Engineer: An aspartate on a helix of our target, an anti-anti-sigma factor from Cytophagia, meets three side chains of the starting nanobody at once.

The target sequence is: MKFSIEKESLYTVFKLEEEKLDSTLSPELKSELVALQAQGVNNLILNLSATKYADSSGLSALLVGNRAYTENGGAFILSEVTAFVDKLLTISQLNNVLTVLATDEAAKDLILANSPEEEEE

The starting nanobody is: ELQLVESGGGLVQAGGSLTVSCAASGDTFRIRVMGWSRQAPGKERELVAEITSRGTIYYADTVKGRFTISRDNAKNTLYLQMNSLKPEDTAMYYCAAISSVRGIFDRHWGQGTQVTVSG

The predicted pose of the binder on its target:
């Protein structure tokens, strides 16, 4: 599985570098997202800019990732979602379950706005 | 409950200008991100512009330089100033917001306002 990672103190950007998020990739992606959370990554930005296609197995991996982070009080944010994947999320009514933002910078802003250091009372 | 209501749509000639507005009501202090999306007949909804509570702004390439997103926090109102309008800008324009409740993010949509560019 091709990916790059940017680890910071308050968030990690995981950029998936695969064109297809399907049953051939989904188990490995689930494992990586869960392992990162277990290693202390609390807020994850999953950049999907390279991913042109997904299927129900791929959506399952996104839901597993979302559960792993949000159940532990963290954030799971999709960024730079492509047209087909965005359509698939909408048809599946997952656009209300998963958090999608235009850019990594917008996702970082969302995480920083919810940080204890940035919250007002 | 957060609610979003768009207004200001209408018919405008190519090359003209129009501002659409989105009034937010309810739990507005929880809003972290607001934006505009549009859907033309027979096409998928596409993101046009997005602004975060920290001031980061995004524009789609098709509107960059022509459209300006802004937010009036005192009135809880989002604006999209559209200049140099083209027939291909014809669409239903939807306001969206992402709110946060105890680390849980919710997306909210308005019902849309129609923009029609003739000529």
């Amino acid at each position: 599985m091709k990916f790059s990672i940017e680890k910071e103190s308050l968030y990690t950007v995981f950029k998936l570098e695969e064109e297809k998020l399907d049953s051939t990739l989904s188990p490995e992606l689930k494992s990586e997202l869960v392992a990162l959370q277990a290693q202390g990554v609390n807020n994850l930005i999953l950049n999907l800019s390279a991913t042109k296609y997904a299927d129900s197995s791929g959506l399952s991996a996104l839901l597993v990732g979302n559960r792993a982070y949000t159940e532990n009080g963290g954030a799971f944010i999709l960024s730079e979602v492509t047209a087909f994947v965005d359509k698939l999320l909408t048809i599946s009514q997952l656009n209300n379950v998963l958090t999608v933002l235009a850019t990594d910078e917008a996702a970082k802003d969302l995480i920083l706005a919810n940080s204890p250091e940035e919250e007002e009372e | 409950e957060l609610q979003l209501v768009e207004s200001g749509g209408g018919l405008v000639q190519a090359g003209g200008s129009l501002t659409v507005s989105c009034a937010a009501s309810g739990d507005t202090f929880r809003i972290r991100v607001m934006g505009w999306s549009r859907q033309a007949p027979g096409k998928e909804r596409e993101l046009v512009a997005e602004i975060t509570s920290r001031g980061t702004i995004y524009y789609a390439d098709t509107v960059k330089g022509r459209f300006t997103i802004s937010r009036d926090n005192a009135k809880n109102t989002l604006y999209l100033q559209m200049n140099s309008l083209k027939p291909e800008d014809t669409a239903m324009y939807y306001c969206a917001a992402i709110s946060s409740v105890r680390g849980i993010f919710d997306r909210h949509w308005g019902q849309g306002t129609q923009v029609t560019v003739s000529g």

How do they fit together?

Analyst: That is target Asp109, held by Thr52, Arg54 and Thr56 of the binder's CDR2 loop. The binder's CDR3 loop lies across target strand residues, including Ile77 and Leu101, and reaches Leu110 and Asn114 on the helix. Numbering is sequential along each chain, not an antibody scheme. Every structure and effect here comes from comparing computed predictions, not from measurement.

Engineer: Call the best design so far the parent. The first mutant combines Gly55Asp in CDR2 with Ser100Ala and Arg102Gly in CDR3. Only Ser100 has a steady contact beforehand, a hydrogen bond to target Asn114. What happens?

Analyst: It is predicted to bind better and becomes the parent, carrying all three mutations. Ala100 rests against Asn114, binder Ile98 gains contact with target Leu110, and positions 55 and 102 still make no lasting contact. No single mutation can take the credit.

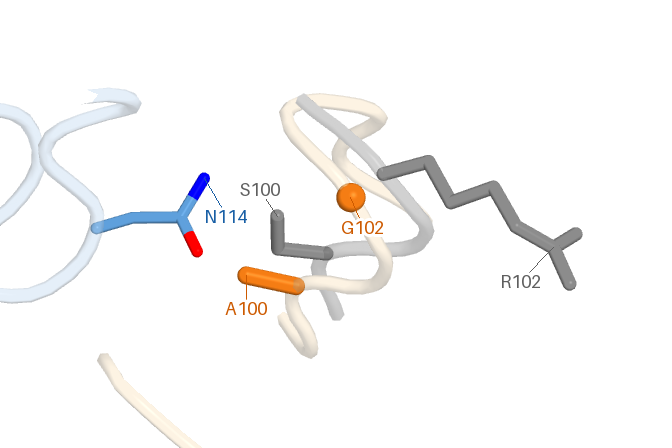
Ser100Ala and Arg102Gly with target Asn114, showing old side chains in gray, new ones in orange and the target in blue. These views use one predicted model apiece and draw its polar contacts as dashes; some don't hold up in repeat predictions, and the text doesn't count them.

Engineer: Binder Arg54 forms a salt bridge with target Asp109 and lies against Leu112. What about Arg54Lys?

Analyst: Predicted affinity is about the same, so the parent stays. Lysine lacks the salt bridge but touches target Asp109, Leu112 and Ala113. A long, positive side chain seems to serve without that exact pairing.

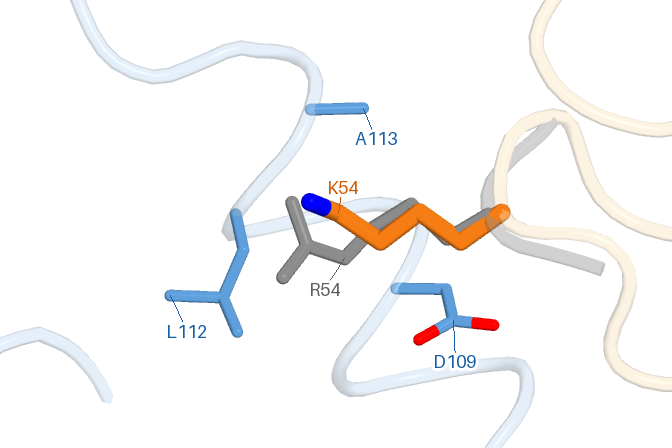
Arg54Lys beside target Asp109, Leu112 and Ala113.

Engineer: Suppose Arg54Lys comes with Arg32His in CDR1 and Ala100Asn. In the parent, Arg32 touches target Leu110, and Ala100 touches target Asn114.

Analyst: Predicted affinity falls. His32 meets target Leu110 and Ala113, Asn100 hydrogen-bonds to Asn114, and Lys54 touches only Asp109. Since lysine alone is tolerated, the cost probably comes from the other mutations or from the combination.

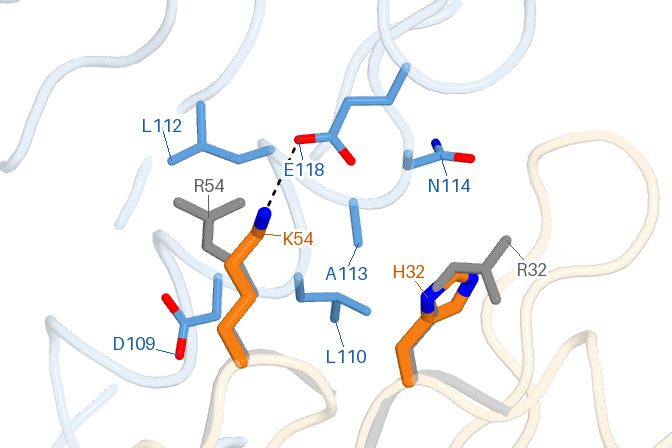
Arg54Lys and Arg32His with target Asp109, Leu110, Leu112 and Ala113.

Engineer: Next are Tyr58Lys, Gly103Met and Phe105Thr together. Tyr58 in CDR2 covers target Ala102 and Thr103. In CDR3, Gly103 grazes target Asn114, while Phe105 sits among target Ala75, Ile77, Thr99, Leu110 and Asn114.

Analyst: This set is predicted to destabilize the complex. Lys58 keeps tyrosine's partners, and Met103 reaches target Gly74, Ala75, Ile111 and Asn114. Thr105 hydrogen-bonds to Thr99 and touches Leu110 but gives up the rest. Uncovering that largely hydrophobic patch may be costly, though the three effects cannot be separated.

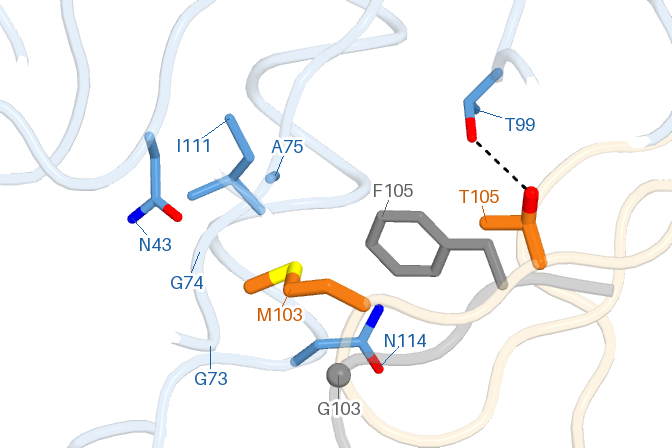
Phe105Thr and Gly103Met near target Gly74, Ala75, Thr99, Ile111 and Asn114.

Engineer: What if Arg54Val puts a short, branched residue where arginine spans target Asp109 and Leu112?

Analyst: The mutant is predicted to bind far worse. Valine touches Asp109 without a salt bridge and misses Leu112, and binder Thr56 loses target Glu105. Set beside lysine, this suggests that the position needs length, positive charge or both.

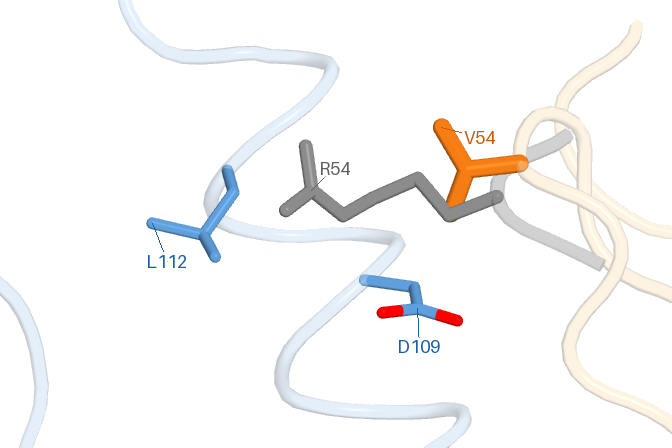
Arg54Val with target Asp109 and Leu112.

Engineer: How does Tyr58Asn fare, replacing the ring over target Ala102 and Thr103 with an amide?

Analyst: Predicted affinity falls sharply. Asn58 still touches Ala102 and even hydrogen-bonds to Thr103. That bond apparently cannot replace the broad face of a ring, perhaps because water offers an amide similar bonds anyway.

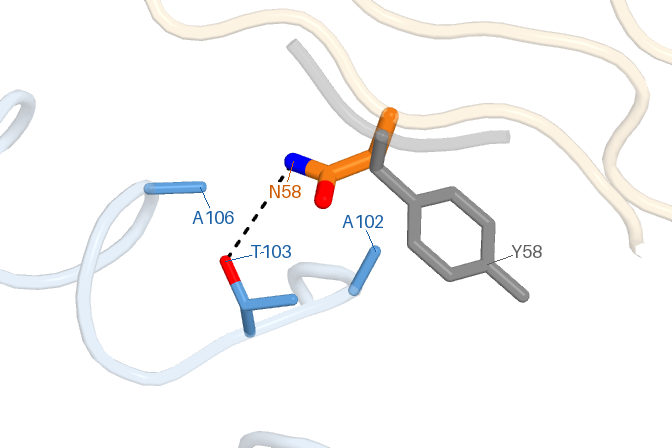
Tyr58Asn near target Ala102, Thr103 and Ala106.

Engineer: Glu50 in CDR2 hydrogen-bonds to the backbone of target Ala102. What does Glu50Met do?

Analyst: It is predicted to destabilize the complex greatly. Methionine cannot be placed reliably, so its contacts are unknown. It is similar in length but has no carboxylate to accept the backbone hydrogen bond, which may be an anchor.

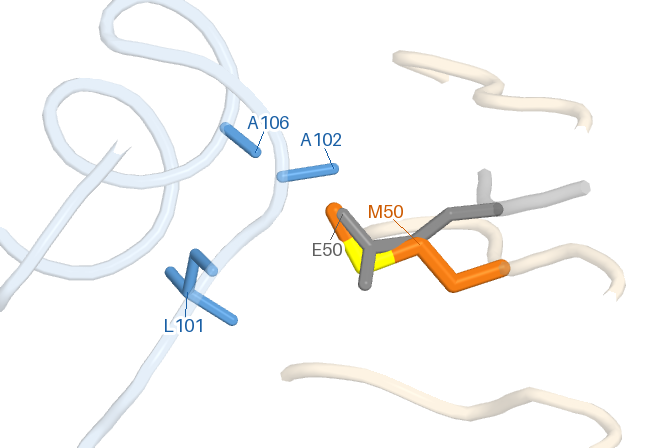
Glu50Met with target Leu101, Ala102 and Ala106.

Engineer: And Tyr58Gly, which removes the side chain lying on target Ala102 and Thr103?

Analyst: That mutant is predicted to bind much worse. Glycine only brushes Ala102. Binder Glu50 gains contact with target Leu101 and Ala102, but this seems a poor substitute for the surface the ring covers.

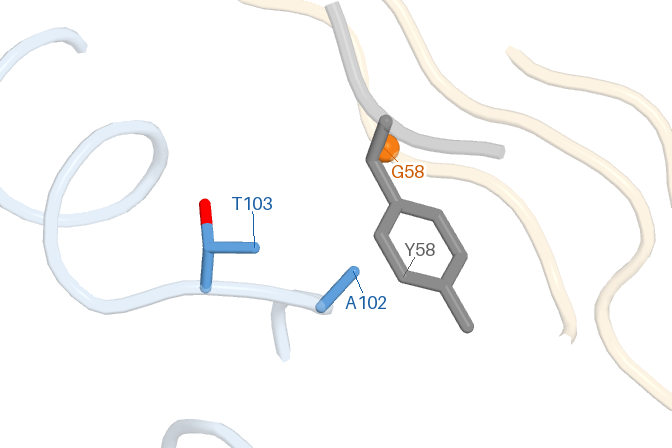
Tyr58Gly beside target Ala102 and Thr103.

Engineer: Phe105Met changes the ring in the target patch around Ile77 and Leu110 into a flexible, nonpolar chain. What follows?

Analyst: Predicted affinity falls. Methionine keeps target Ile77, Thr99 and Leu110 but loses Ala75 and Asn114, and binder Ile98 slips off Leu110. A new hydrogen bond from binder Arg32 to Asn114 does not offset this. The patch probably favors the ring's breadth as well as its hydrophobicity.

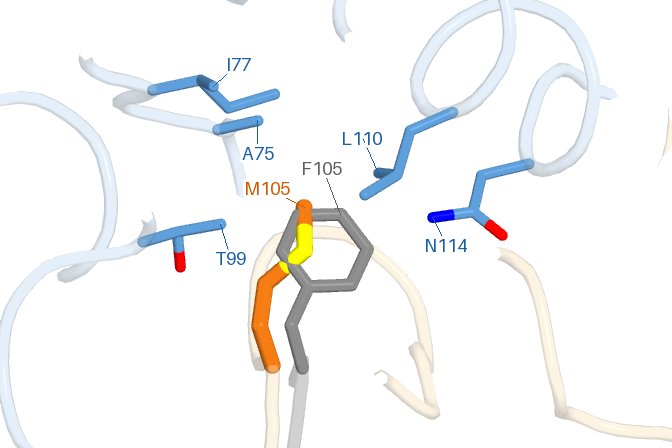
Phe105Met among target Ala75, Ile77, Thr99, Leu110 and Asn114.

Engineer: Now take Arg32Leu, Thr56His and Ile98Trp. Arg32 touches target Leu110, Thr56 touches target Glu105 and hydrogen-bonds to Asp109, and Ile98 bridges target Leu101 and Leu110.

Analyst: Together they are predicted to destabilize the complex severely. Leu32 keeps Leu110, His56 bonds to Asp109 but leaves Glu105, and Trp98 trades Leu110 for target Thr99. Two bulkier residues may fit poorly, but the blame cannot be assigned to one.

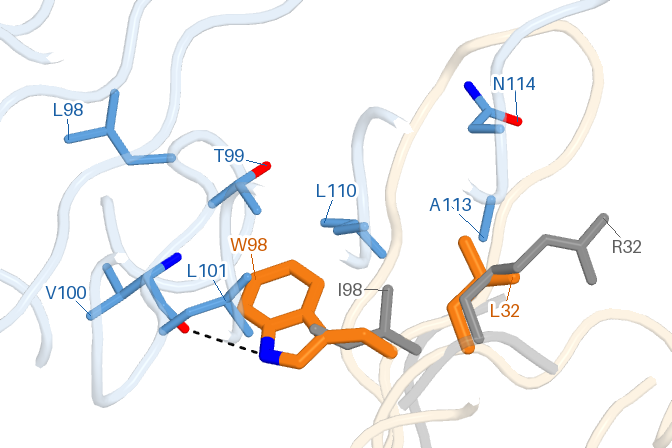
Ile98Trp and Arg32Leu with target Thr99, Leu101 and Leu110.

Engineer: What about Tyr58His, a smaller ring facing target Ala102 and Thr103?

Analyst: It is predicted to bind about as well, and the parent keeps tyrosine. Histidine touches both residues, which supports the idea that a flat ring is what counts here.

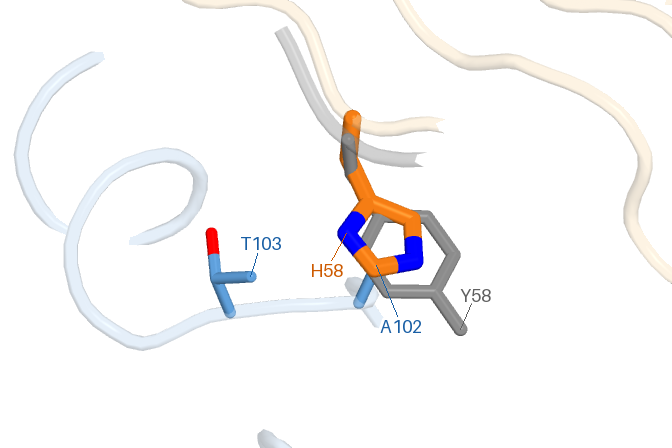
Tyr58His against target Ala102 and Thr103.

Engineer: Ile98Tyr alone changes the CDR3 residue spanning target Leu101 and Leu110. How does it compare?

Analyst: It is predicted to bind worse. Tyrosine lies along target Thr99, Val100 and Leu101 and hydrogen-bonds to the Val100 backbone. However, it leaves Leu110, and binder Phe105 loses target Ile77. A large ring here may disturb the neighboring hydrophobic packing.

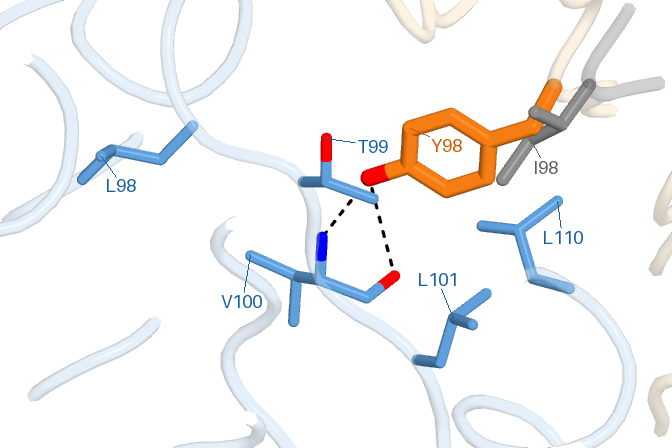
Ile98Tyr near target Thr99, Val100, Leu101 and Leu110.

Engineer: Binder Thr52 rests on target Ala106 and hydrogen-bonds to Asp109. What comes of Thr52Tyr?

Analyst: Predicted affinity falls steeply. Tyrosine touches both residues but loses the bond. The binder backbone at Ser53 and Arg54 now bonds to Asp109, yet the Arg54 salt bridge disappears, as do contacts from binder Val33 and Ile98 to target Leu101 and Leu110, respectively. The ring probably forces the loop to shift.

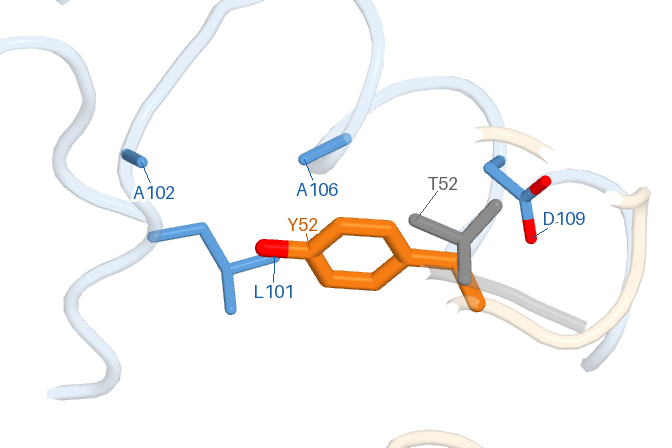
Thr52Tyr with target Leu101, Ala106 and Asp109.

Engineer: And Arg32Asn, shortening the CDR1 side chain that leans on target Leu110?

Analyst: It is predicted to destabilize the complex. Asparagine keeps Leu110 and adds a hydrogen bond to target Asn114, so the contacts do not explain the loss.

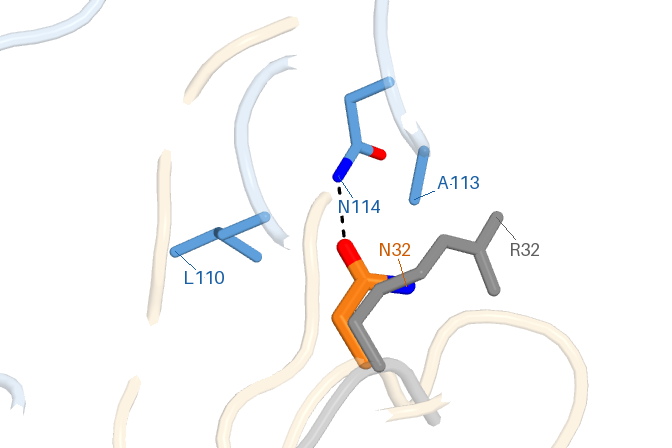
Arg32Asn beside target Leu110, Ala113 and Asn114.

Engineer: Tyr58Phe takes the hydroxyl off the ring covering target Ala102 and Thr103. Does that register?

Analyst: Predicted affinity is essentially unchanged, and the parent stays. Phenylalanine holds both contacts, although binder Ile98 loses target Leu110. The hydroxyl appears dispensable.

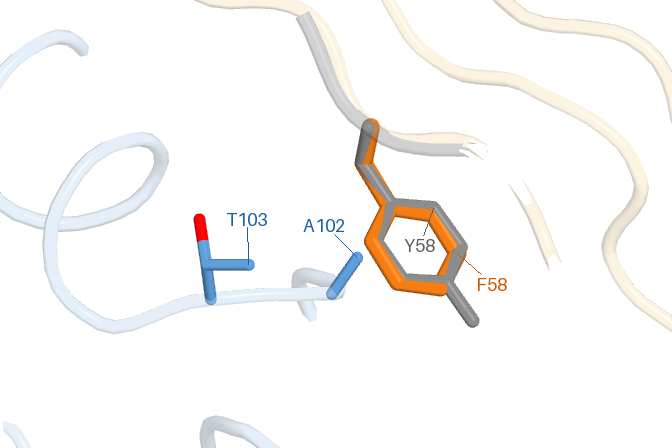
Tyr58Phe over target Ala102 and Thr103.

Engineer: What of Thr56Trp, where threonine touches target Glu105 and hydrogen-bonds to Asp109?

Analyst: The mutant is predicted to bind far worse. Tryptophan keeps Glu105 but not the bond, and binder Ile98 loses target Leu110. The backbone of binder Arg54 picks up a bond to Asp109, but a small hydroxyl at position 56 seems to suit this crowded site better than a bulky ring.

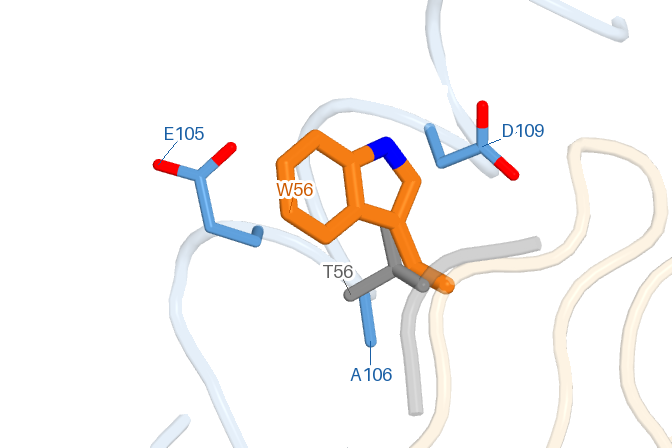
Thr56Trp near target Glu105, Ala106 and Asp109.

Engineer: Thr52Ile keeps a branched side chain at target Ala106, without the hydroxyl that bonds to Asp109. What is the result?

Analyst: It is predicted to destabilize the complex strongly. The modelled placement is too uncertain to give contacts. As with tyrosine, the likely trouble is added bulk with no hydroxyl positioned for Asp109.

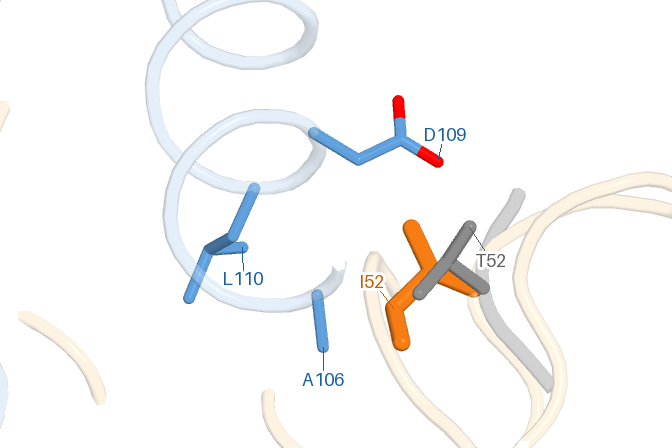
Thr52Ile with target Ala106, Asp109 and Leu110.

Engineer: Binder Gly103 only skims target Asn114. What does Gly103Arg do?

Analyst: Predicted affinity rises, and this mutant becomes the parent. Arginine lies against target Gly73, Gly74 and Pro116 and hydrogen-bonds to the Gly73 backbone, while binder Arg32 gains a bond to Asn114. The benefit plausibly comes from reaching surface that glycine leaves uncovered.

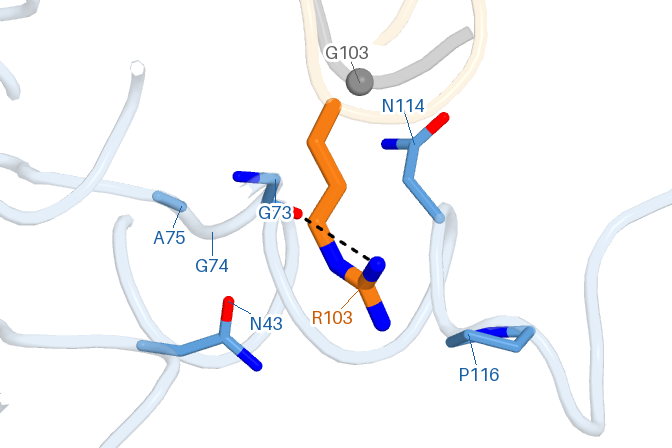
Gly103Arg near target Gly73, Gly74, Asn114 and Pro116.

Engineer: Then Arg103Leu swaps that arginine, with its contacts to target Gly73, Gly74 and Pro116, for a shorter nonpolar residue. How does it fare?

Analyst: It is predicted to stabilize the complex further and is carried forward. Leucine settles on target Gly74, Ala75 and Asn114, while binder Phe105 releases Asn114. Compact nonpolar packing next to Phe105 may be worth more than a hydrogen bond from a long, flexible chain.

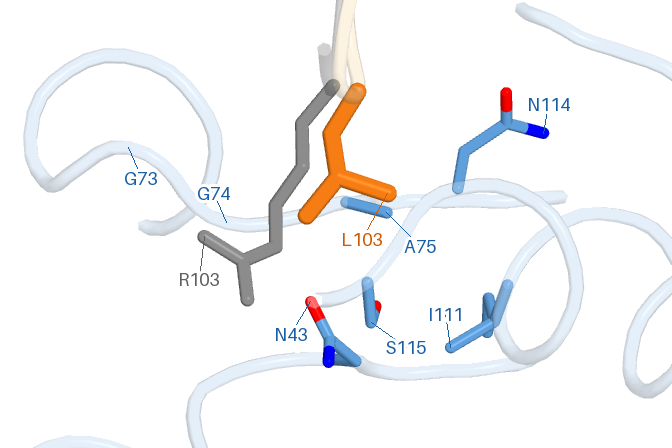
Arg103Leu beside target Gly74, Ala75 and Asn114.

Engineer: Which design comes out best overall?

Analyst: That one, which differs from the start by Gly55Asp, Ser100Ala, Arg102Gly and Gly103Leu. It is predicted to bind far better than the starting nanobody, and its interface is modelled with confidence.

Its sequence is: ELQLVESGGGLVQAGGSLTVSCAASGDTFRIRVMGWSRQAPGKERELVAEITSRDTIYYADTVKGRFTISRDNAKNTLYLQMNSLKPEDTAMYYCAAISAVGLIFDRHWGQGTQVTVSG

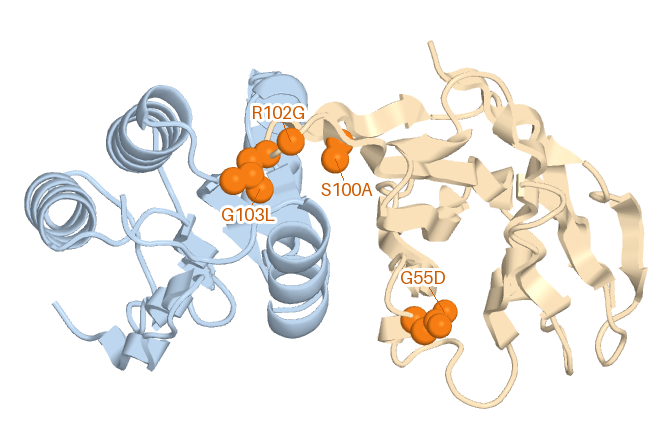
The whole final complex, with the target pale blue, the binder pale orange and side chains that differ from the start as orange spheres.

Engineer: So what does this target want from a binder?

Analyst: Around target Asp109, the predictions favor small hydrogen-bonding threonines at binder positions 52 and 56, with a long, positive arginine or lysine at 54. At target Ala102 and Thr103, they favor binder Glu50 for the backbone bond and a ring at 58, whether tyrosine, phenylalanine or histidine.

In CDR3 they favor nonpolar side chains of fitting shape: isoleucine at 98 across target Leu101 and Leu110, phenylalanine at 105 over the patch around target Ile77, and leucine at 103 against target Gly74 and Ala75. Binder Arg32 is preferred to asparagine for unclear reasons, and Asp55, Ala100 and Gly102 are supported only as a group.

The predictions disfavor bulky replacements at binder positions 52, 56 and 98, valine at 54, methionine at 50, and removing the ring at 58 or 105. They also caution against judging by a new hydrogen bond alone: Tyr58Asn, Ile98Tyr and Arg32Asn each add one, and each is predicted to bind worse.